The target was a LytTr DNA-binding domain-containing protein from Bacteroidota.

Target sequence: MLSKKIIISQQSCIHFVDPEEIIYCKSDNSCTFIHLANGKKLIAVKSLTKIAKEQLCSPMFIRVSQSYLVNKSYVSFINKKTRELVLSNEQSIPYTLTIKELFGLMSANSLSLTD

Starting binder sequence: ESSLLAAFARRVKRIKSIEDVKAFVEELQDFLDSNGKDRLKVSAGTNADGNVIIHLRDTDNDNDYTIISADPDPDTLRKAVRVLLRLVEEILNQ

A model of the two together, with the target as the first chain:
Amino acid sequence: MLSKKIIISQQSCIHFVDPEEIIYCKSDNSCTFIHLANGKKLIAVKSLTKIAKEQLCSPMFIRVSQSYLVNKSYVSFINKKTRELVLSNEQSIPYTLTIKELFGLMSANSLSLTD
Amino acid sequence: ESSLLAAFARRVKRIKSIEDVKAFVEELQDFLDSNGKDRLKVSAGTNADGNVIIHLRDTDNDNDYTIISADPDPDTLRKAVRVLLRLVEEILNQ
Repeated sequence: MLSKKIIISQQSCIHFVDPEEIIYCKSDNSCTFIHLANGKKLIAVKSLTKIAKEQLCSPMFIRVSQSYLVNKSYVSFINKKTRELVLSNEQSIPYTLTIKELFGLMSANSLSLTD
Repeated sequence: ESSLLAAFARRVKRIKSIEDVKAFVEELQDFLDSNGKDRLKVSAGTNADGNVIIHLRDTDNDNDYTIISADPDPDTLRKAVRVLLRLVEEILNQ
């Protein structure tokens, strides 16, 4: 069973991206900034909604707001006071979900260890 | 505090094809080189599907951006180039 790579452009073979390498995606002016673990950034001239639906529909990714899609494997800490996810790269991402919704999405095969 | 890229920004609306993007990016690199900003490397190419791929690398900070046009229509090409110019301006103004 080989790891399946996701093609950011369905008609492009140039950028095969392993979904585990994606830390988060940010919507910006009808483009999507895809932040990779290696520090590189891919920018697709395609909406985040389309990317999330068509290419990153795995439960690994959580749509935490209109502007952010986050890989839950990279969430280090949830700051309830500021309503931000703190990622392993120390980036802080605001979320608009309720805390109940957020924990529900995180718990699917997740790092959350509720006893 | 003058915008070095103001003339380029005004030219984005003239982009109608992939060839226009390639020419634009080549002229941008020449401009960066001529103005002592050659730490920034920009290039443009096409993939097998005819989509534009634009690379931007800041060699001082090892920042690497790849901009992918999902569609070769003029509006999408212009958006890709606007993203490029914004990134270059942000790096130069830091």

Every structure and outcome described here was computed, not measured in an assay.

## Candidate 1

Binding with I68L+A70L+R86N was predicted to worsen sharply relative to the starting design, which remained the incumbent. On the binder's third strand, Leu68 kept the backbone hydrogen bonds to target Ile43 and Val45 but lost the packing against His15. Loop residue Leu70 gained contact with target Cys13 and Lys46, while Asn86, on the third helix, gave up arginine's salt bridge to target Asp28. The losses apparently outweighed the gain.

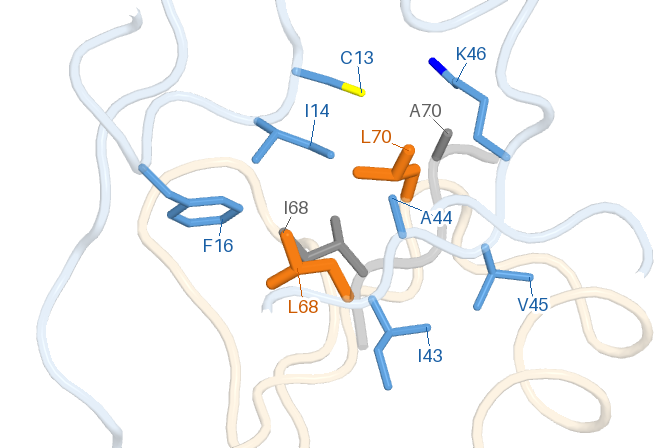
I68L and A70L near target Cys13, Ile43, Val45 and Lys46, with old side chains gray, new ones orange and target residues blue. In every panel, a dashed line is a polar contact in that particular model; a bond that most other predictions lack is treated as absent in the text.

## Candidate 2

Under Y65W+A80N+R86I, the predicted interaction was strongly disfavoured. No reliable binding arrangement emerged, so only the old contacts offered clues. Binder Tyr65 had lain against target Lys41 and Ile43, where tryptophan might fit poorly, and Ala80 had only grazed Val45. Uncharged Ile86 could not replace the salt bridge to target Asp28.

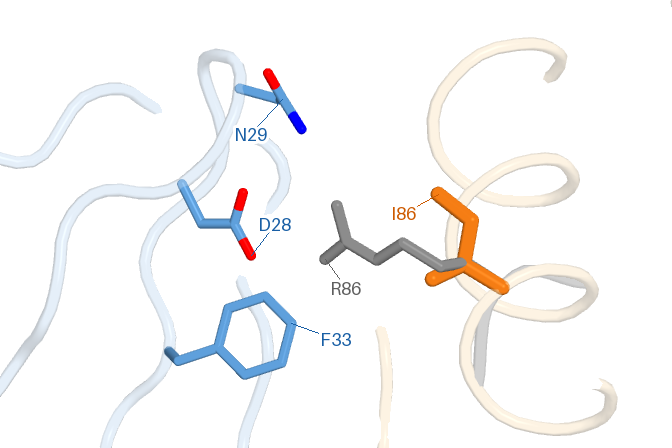
R86I overlaid on the incumbent's pose, near target Asp28, Asn29 and Phe33.

## Candidate 3

With K79P+R86A+L87F, the binder was expected to bind far worse, and its placement was uncertain. All three substitutions lay in the third helix, where Lys79, Arg86 and Leu87 had met target Val45, Asp28 and Phe33, respectively. Proline lacks the amide hydrogen that helical bonding requires and may have distorted this segment. Alanine again removed the charge at position 86.

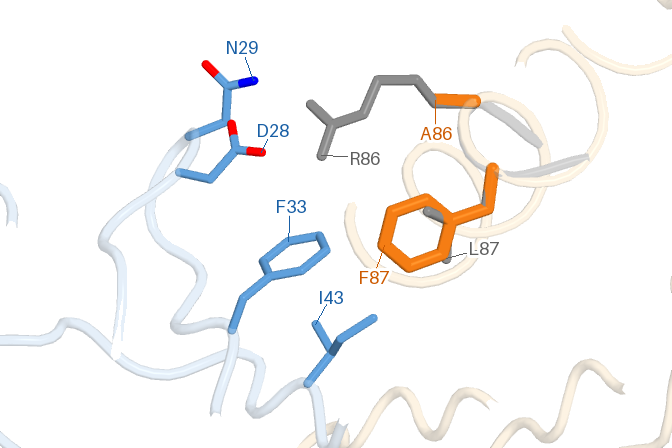
L87F and R86A overlaid on the incumbent's pose, near target Asp28 and Phe33.

## Candidate 4

Modelled binding with Y65F+I67V+T76P fell steeply, leaving no dependable pose. The strand substitutions were small, removing a hydroxyl and a methyl group from binder residues that had rested on target Ile43. Proline replaced a helical threonine that had touched target Val45 and was a plausible source of disruption, although its effect was not isolated.

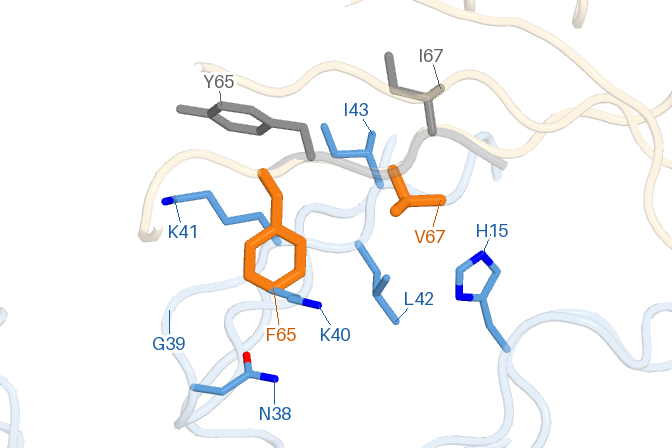
I67V and Y65F overlaid on the incumbent's pose, near target Lys41 and Ile43.

## Candidate 5

Interaction was computed to be heavily disfavoured under N47Q+I68L+A80E, and the complex was poorly defined. Binder Asn47, on the first strand, had contacted target Ile14. Leu68 again replaced a β-branched residue well suited to a strand, and Glu80 introduced a charge where alanine had skimmed the hydrophobic target Val45.

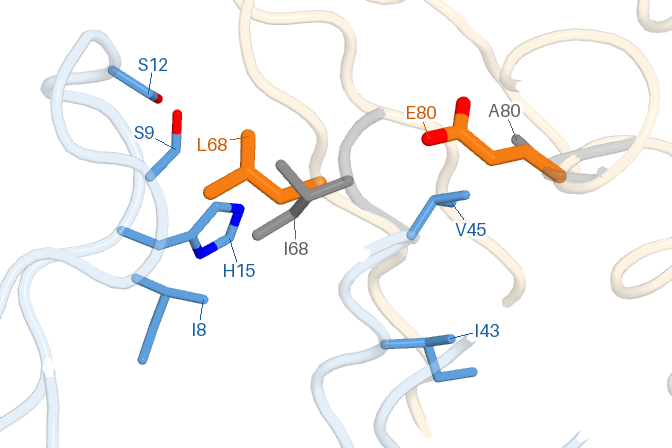
I68L and A80E overlaid on the incumbent's pose, near target His15, Ile43 and Val45.

## Candidate 6

Making D64E+Y65W+A80K gave much weaker predicted binding and no trustworthy pose. Binder Asp64 had formed a salt bridge with target Lys40 and a backbone hydrogen bond with Lys41. Glutamate preserved the charge, but all three new side chains were larger than those they replaced, so crowding was one possible explanation.

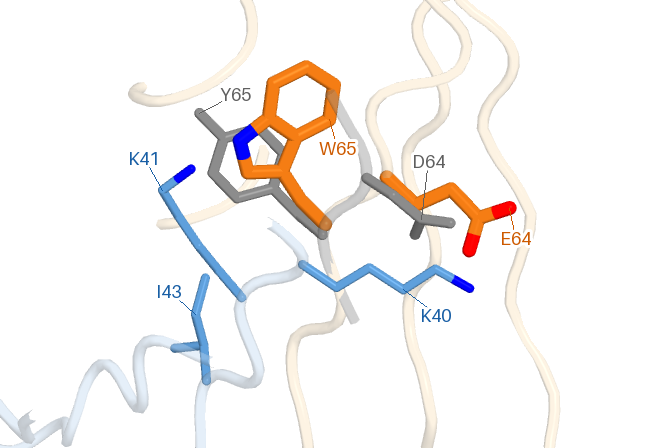
D64E and Y65W overlaid on the incumbent's pose, near target Lys40, Lys41 and Ile43.

## Candidate 7

Binding with D49T+I68T+K79F was predicted to deteriorate greatly, and the binder found no clear position. Its loop residue Asp49 had touched target Ser12. Thr68 retained β-branching but offered less hydrophobic surface to target His15, while Phe79 put a rigid ring where a flexible lysine had met target Val45.

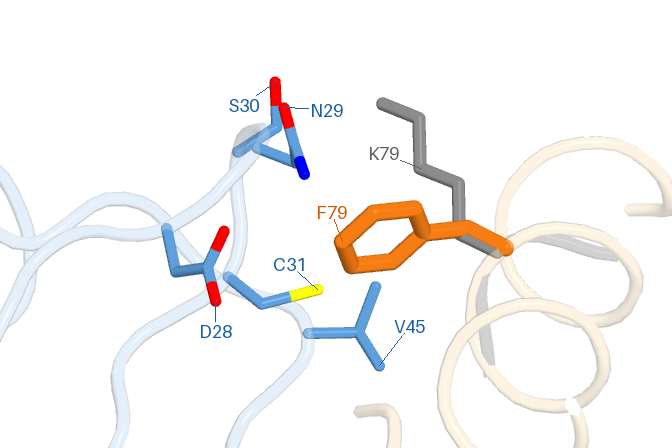
K79F overlaid on the incumbent's pose, near target Ser30, Cys31 and Val45.

## Candidate 8

Under T66V+V83W+L87I, the modelled interaction was much less favourable and its geometry unresolved. Binder Thr66 had packed against target His15 and Leu42, and valine kept its shape without its hydroxyl. On the helix, Val83 had fitted against target Cys31 and Ile43, perhaps leaving too little room for tryptophan. Ile87 moved the branch point of the side chain facing target Phe33.

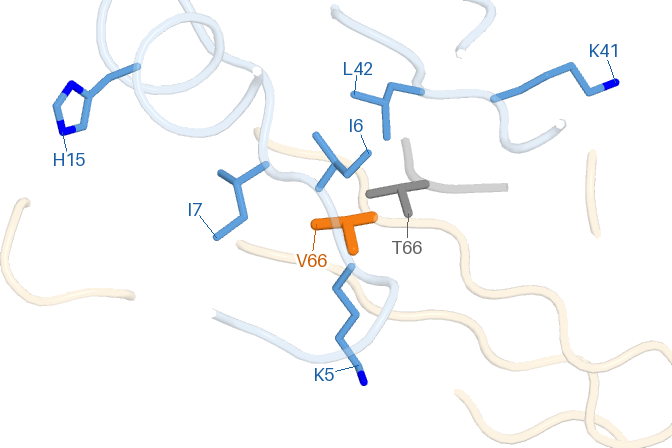
T66V near target His15, Lys41 and Leu42.

## Candidate 9

With I67G+T76M+V83L, the binder was expected to bind far less well, and its pose shifted. Gly67 had no side chain to rest on target Ile43, although its backbone bonded to Lys41 and Ile43. Binder Tyr65 took over contacts with target Lys40 and Lys41 from Asp64, whose salt bridge disappeared. Met76 still met target Val45, while Leu83 kept Ile43 but lost Cys31. The pattern suggested that the paired strands had slipped out of their original alignment.

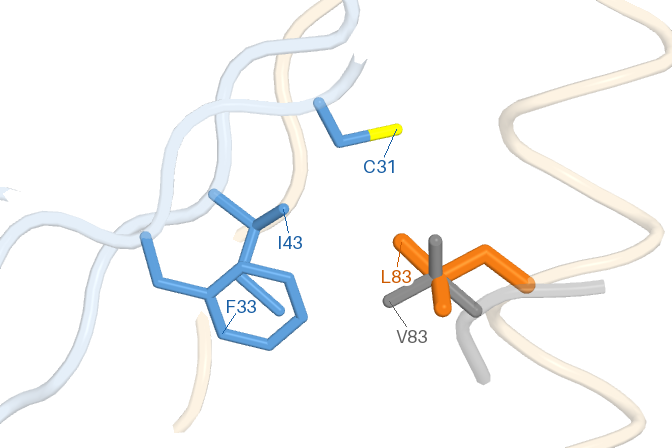
V83L near target Cys31, Phe33 and Ile43.

## Candidate 10

Predicted binding with I53L+T66S+L87F dropped sharply, and no convincing complex formed. Binder Ile53, on the second strand, had touched target Ile14, Thr66 had met His15 and Leu42, and Leu87 had met Phe33. Each substitution was conservative, but leucine and serine both gave up β-branching, which may have weakened the strands or their fit.

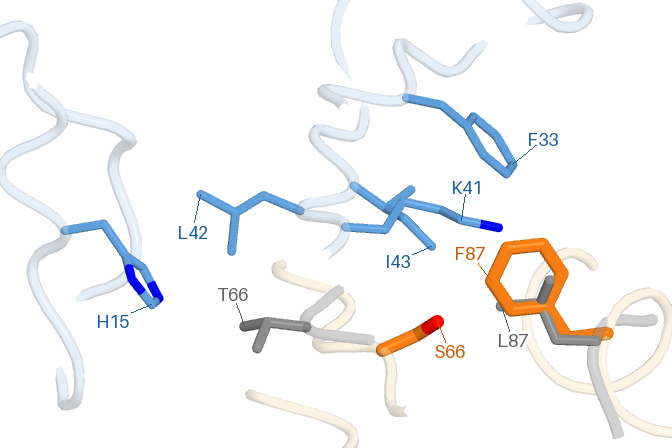
T66S and L87F near target His15, Leu42 and Phe33.

## Candidate 11

The D49E+Y65F+K79Y variant was strongly disfavoured in the prediction, again without a settled pose. The binder's side chain beside target Ser12 grew longer, and the ring against Lys41 and Ile43 lost its hydroxyl. Like phenylalanine before it, Tyr79 may have been too bulky for the site beside target Val45.

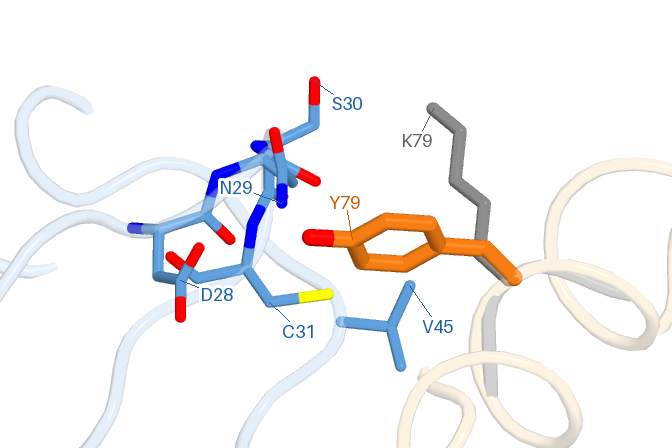
K79Y overlaid on the incumbent's pose, near target Ser30, Cys31 and Val45.

## Candidate 12

With A70D+P72V+K79I, the binder was predicted to bind better, and this candidate became the incumbent. Where Ala70 had only brushed target Val45, Asp70 formed a salt bridge with Lys46. Ile79 kept the contact with Val45 using a compact hydrophobic side chain, and binder Ser69 now packed there too. Val72, like the proline it replaced in the loop, made no lasting target contact. The new charge pair and the packing were both plausible contributors.

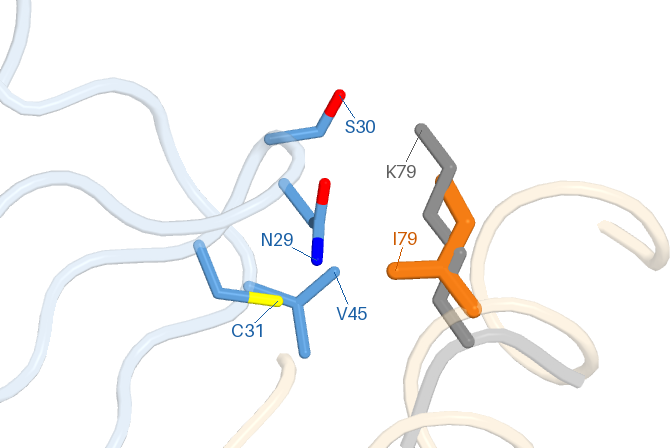
K79I near target Ser30, Cys31 and Val45.

## Candidate 13

Binding with F24L+D49K+T76N was computed to improve further, and these substitutions were also carried forward into a new incumbent. Leu24, in the second helix, made no persistent target contact. Lys49 just reached target Gln10, whereas Asp49 no longer had a regular partner, and Asn76 preserved the contact with Val45.

The clearer gains lay elsewhere. Binder Ile53 and Ile68 packed against target Phe16, and Asp70 hydrogen-bonded to the backbone of Cys13. These contacts may have accounted for the improvement, but how the substitutions produced them was unclear.

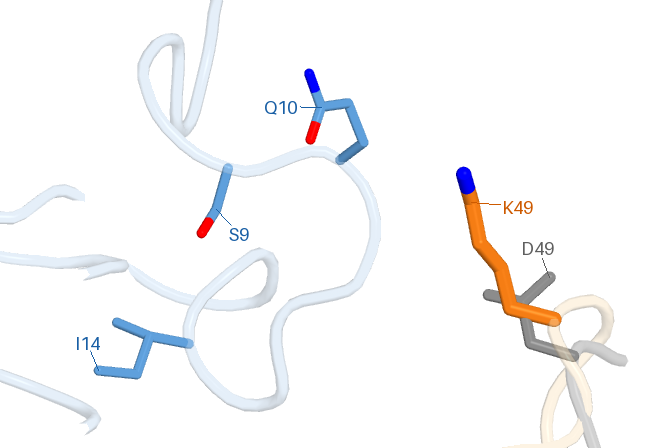
D49K near target Ser9, Gln10 and Ile14.

## Candidate 14

Under D64E+A80G+V83A, the predicted interaction was far less favourable than the incumbent's. Glu64 retained both the salt bridge to target Lys40 and the backbone bond to Lys41. Gly80 still grazed target Val45, but Ala83 lost Ile43 and only skimmed Cys31. Although binder Arg86 gained contact with target Asn29, the Phe16 packing and the hydrogen bond to Cys13 vanished. Trimming the helix face, and adding a helix-weakening glycine, may have loosened the fit.

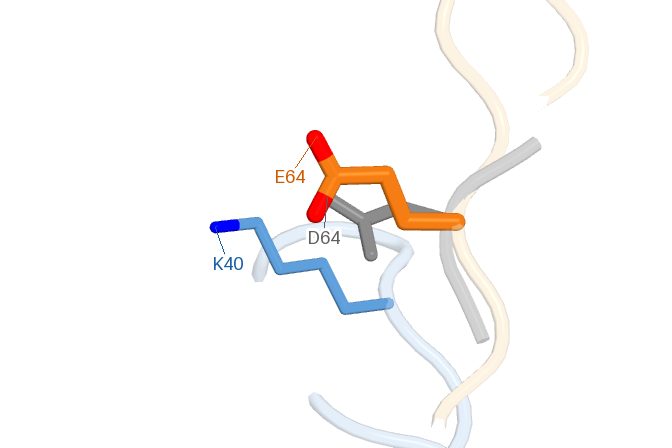
D64E beside target Lys40.

## Candidate 15

Making R14M+S34E+D58N plainly weakened predicted binding. These positions, in the binder's first helix, second helix and second strand, made no sustained target contact before or after. Even so, binder Ile53 and Ile68 lost target Phe16, and Asp70 lost its hydrogen bond to Cys13. The effect was presumably indirect, and the contacts did not reveal its route.

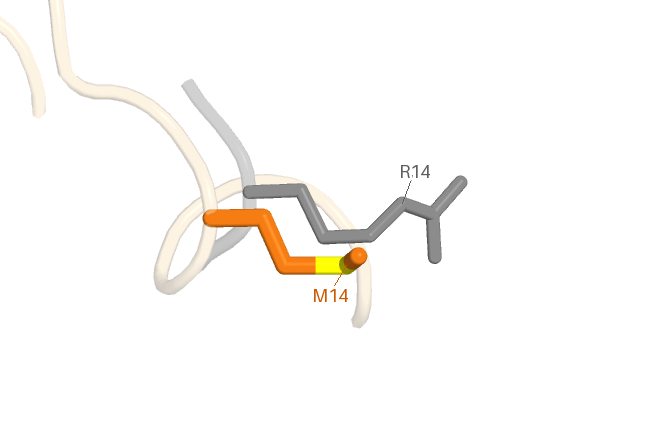
R14M, with no target residue close enough to be drawn.

## Candidate 16

Binding with K49R+D64L+I68S was expected to worsen greatly. Arg49 lost the faint contact with target Gln10, and Leu64 still touched Lys40 but could not form a salt bridge. Ser68 lost isoleucine's packing against target Cys13, Phe16 and Leu42. The binder's Ile53, Thr66 and Asp70 also lost contacts. Positions 64 and 68 kept their backbone hydrogen bonds, which suggested that strand pairing alone was insufficient.

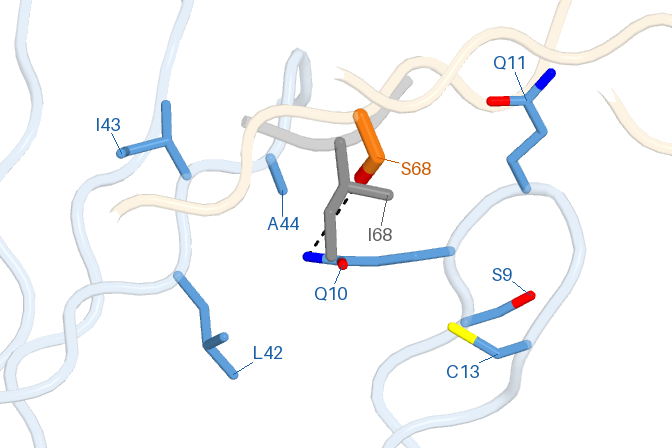
I68S near target Cys13, Leu42 and Ile43.

## Candidate 17

Interaction under I67W+D70K+L87D was modelled as strongly disfavoured, with no credible pose. Lys70 reversed the binder charge that had paired with target Lys46, inviting repulsion. Asp87 replaced a hydrophobic partner of target Phe33 with a carboxylate, and Trp67 added considerable bulk at the contact with Ile43. Any of these could have been damaging.

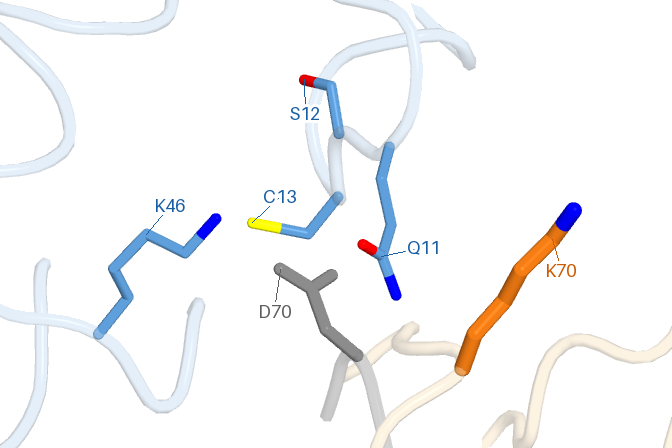
D70K overlaid on the incumbent's pose, near target Cys13 and Lys46.

## Candidate 18

With I53V+I67L+R86K, the binder was predicted to bind much worse and could not be placed reliably. Val53 shortened the side chain that had reached target Phe16, and Leu67 reshaped the one against Ile43. Lys86 kept a positive charge but lacked arginine's reach and forked hydrogen-bonding group for target Asp28. The result suggested that similar chemistry could not stand in for exact shape.

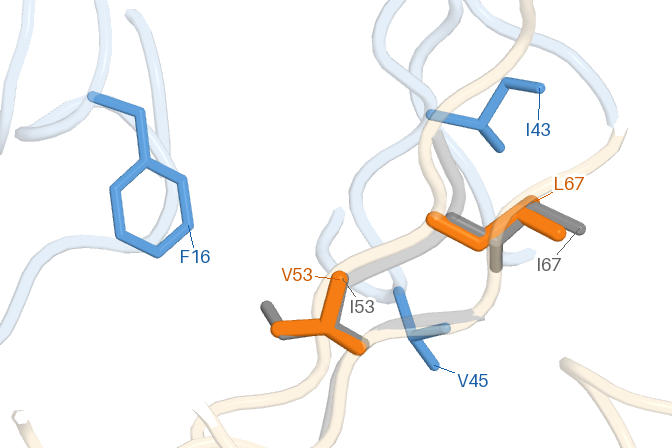
I67L and I53V overlaid on the incumbent's pose, near target Phe16 and Ile43.

## Candidate 19

Computed binding with I53K+T66Q+D70L declined steeply, and the pose was indeterminate. Lys53 put a charge where isoleucine had packed on target Phe16, and Gln66 lengthened the binder side chain beside Leu42. Leu70 could supply neither aspartate's salt bridge to target Lys46 nor its side-chain hydrogen bond to Cys13.

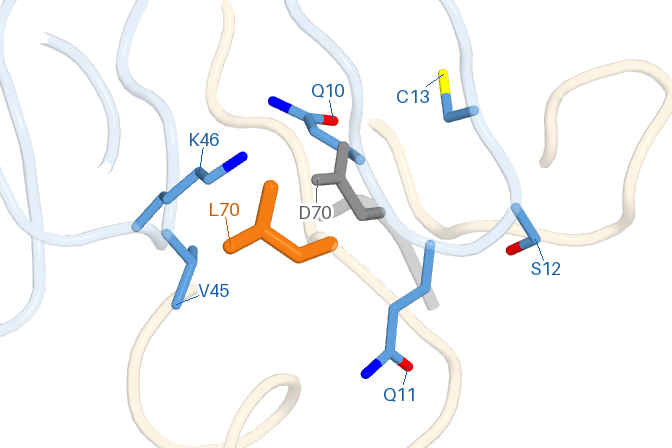
D70L near target Cys13, Val45 and Lys46.

## The final design

Candidate 13 was the best design overall, carrying F24L+D49K+A70D+P72V+T76N+K79I. It was predicted to bind far better than the starting design, through a confidently modelled interface.

Final binder sequence: ESSLLAAFARRVKRIKSIEDVKALVEELQDFLDSNGKDRLKVSAGTNAKGNVIIHLRDTDNDNDYTIISDDVDPDNLRIAVRVLLRLVEEILNQ

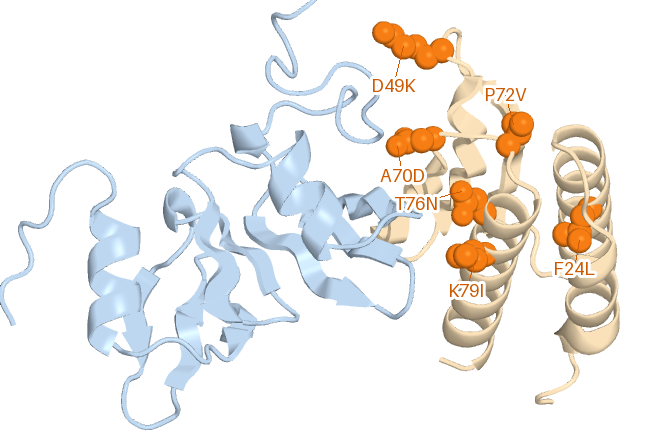
The whole final complex, with the target pale blue, the binder pale orange and side chains that differ from the start shown as orange spheres.

## What the predictions favoured

The predictions favoured a binder strand paired with the target's backbone, with Asp64, Thr66 and Ile68 hydrogen-bonding to target Lys41, Ile43 and Val45. Mostly hydrophobic side chains supported this pairing. Binder Tyr65 and Ile67 covered target Ile43, Thr66 met Leu42, and Ile68 packed against Cys13, Phe16 and Leu42, joined at Phe16 by Ile53.

The binder's third helix supplied a second contact surface, where moderate size appeared to suit the target. Ile79 met target Ser30 and Val45, Val83 met Ile43, and Leu87 met Phe33. Polar Asn76, together with Ser69 on the strand, also touched Val45. Three salt bridges completed the interface, joining binder Asp64 to target Lys40, Asp70 to Lys46, and Arg86 to Asp28.

The predictions disfavoured candidates that removed or reversed these charges, put proline in the contacting helix, placed aromatic rings at positions 79 or 83, or shrank the side chains at positions 67, 68 or 83. Because substitutions always came in groups, these preferences were inferences rather than isolated effects. Even conservative sets, and one made away from the interface, lowered predicted binding, so the favoured binder preserved the precise shapes of its contact residues along with their chemistry.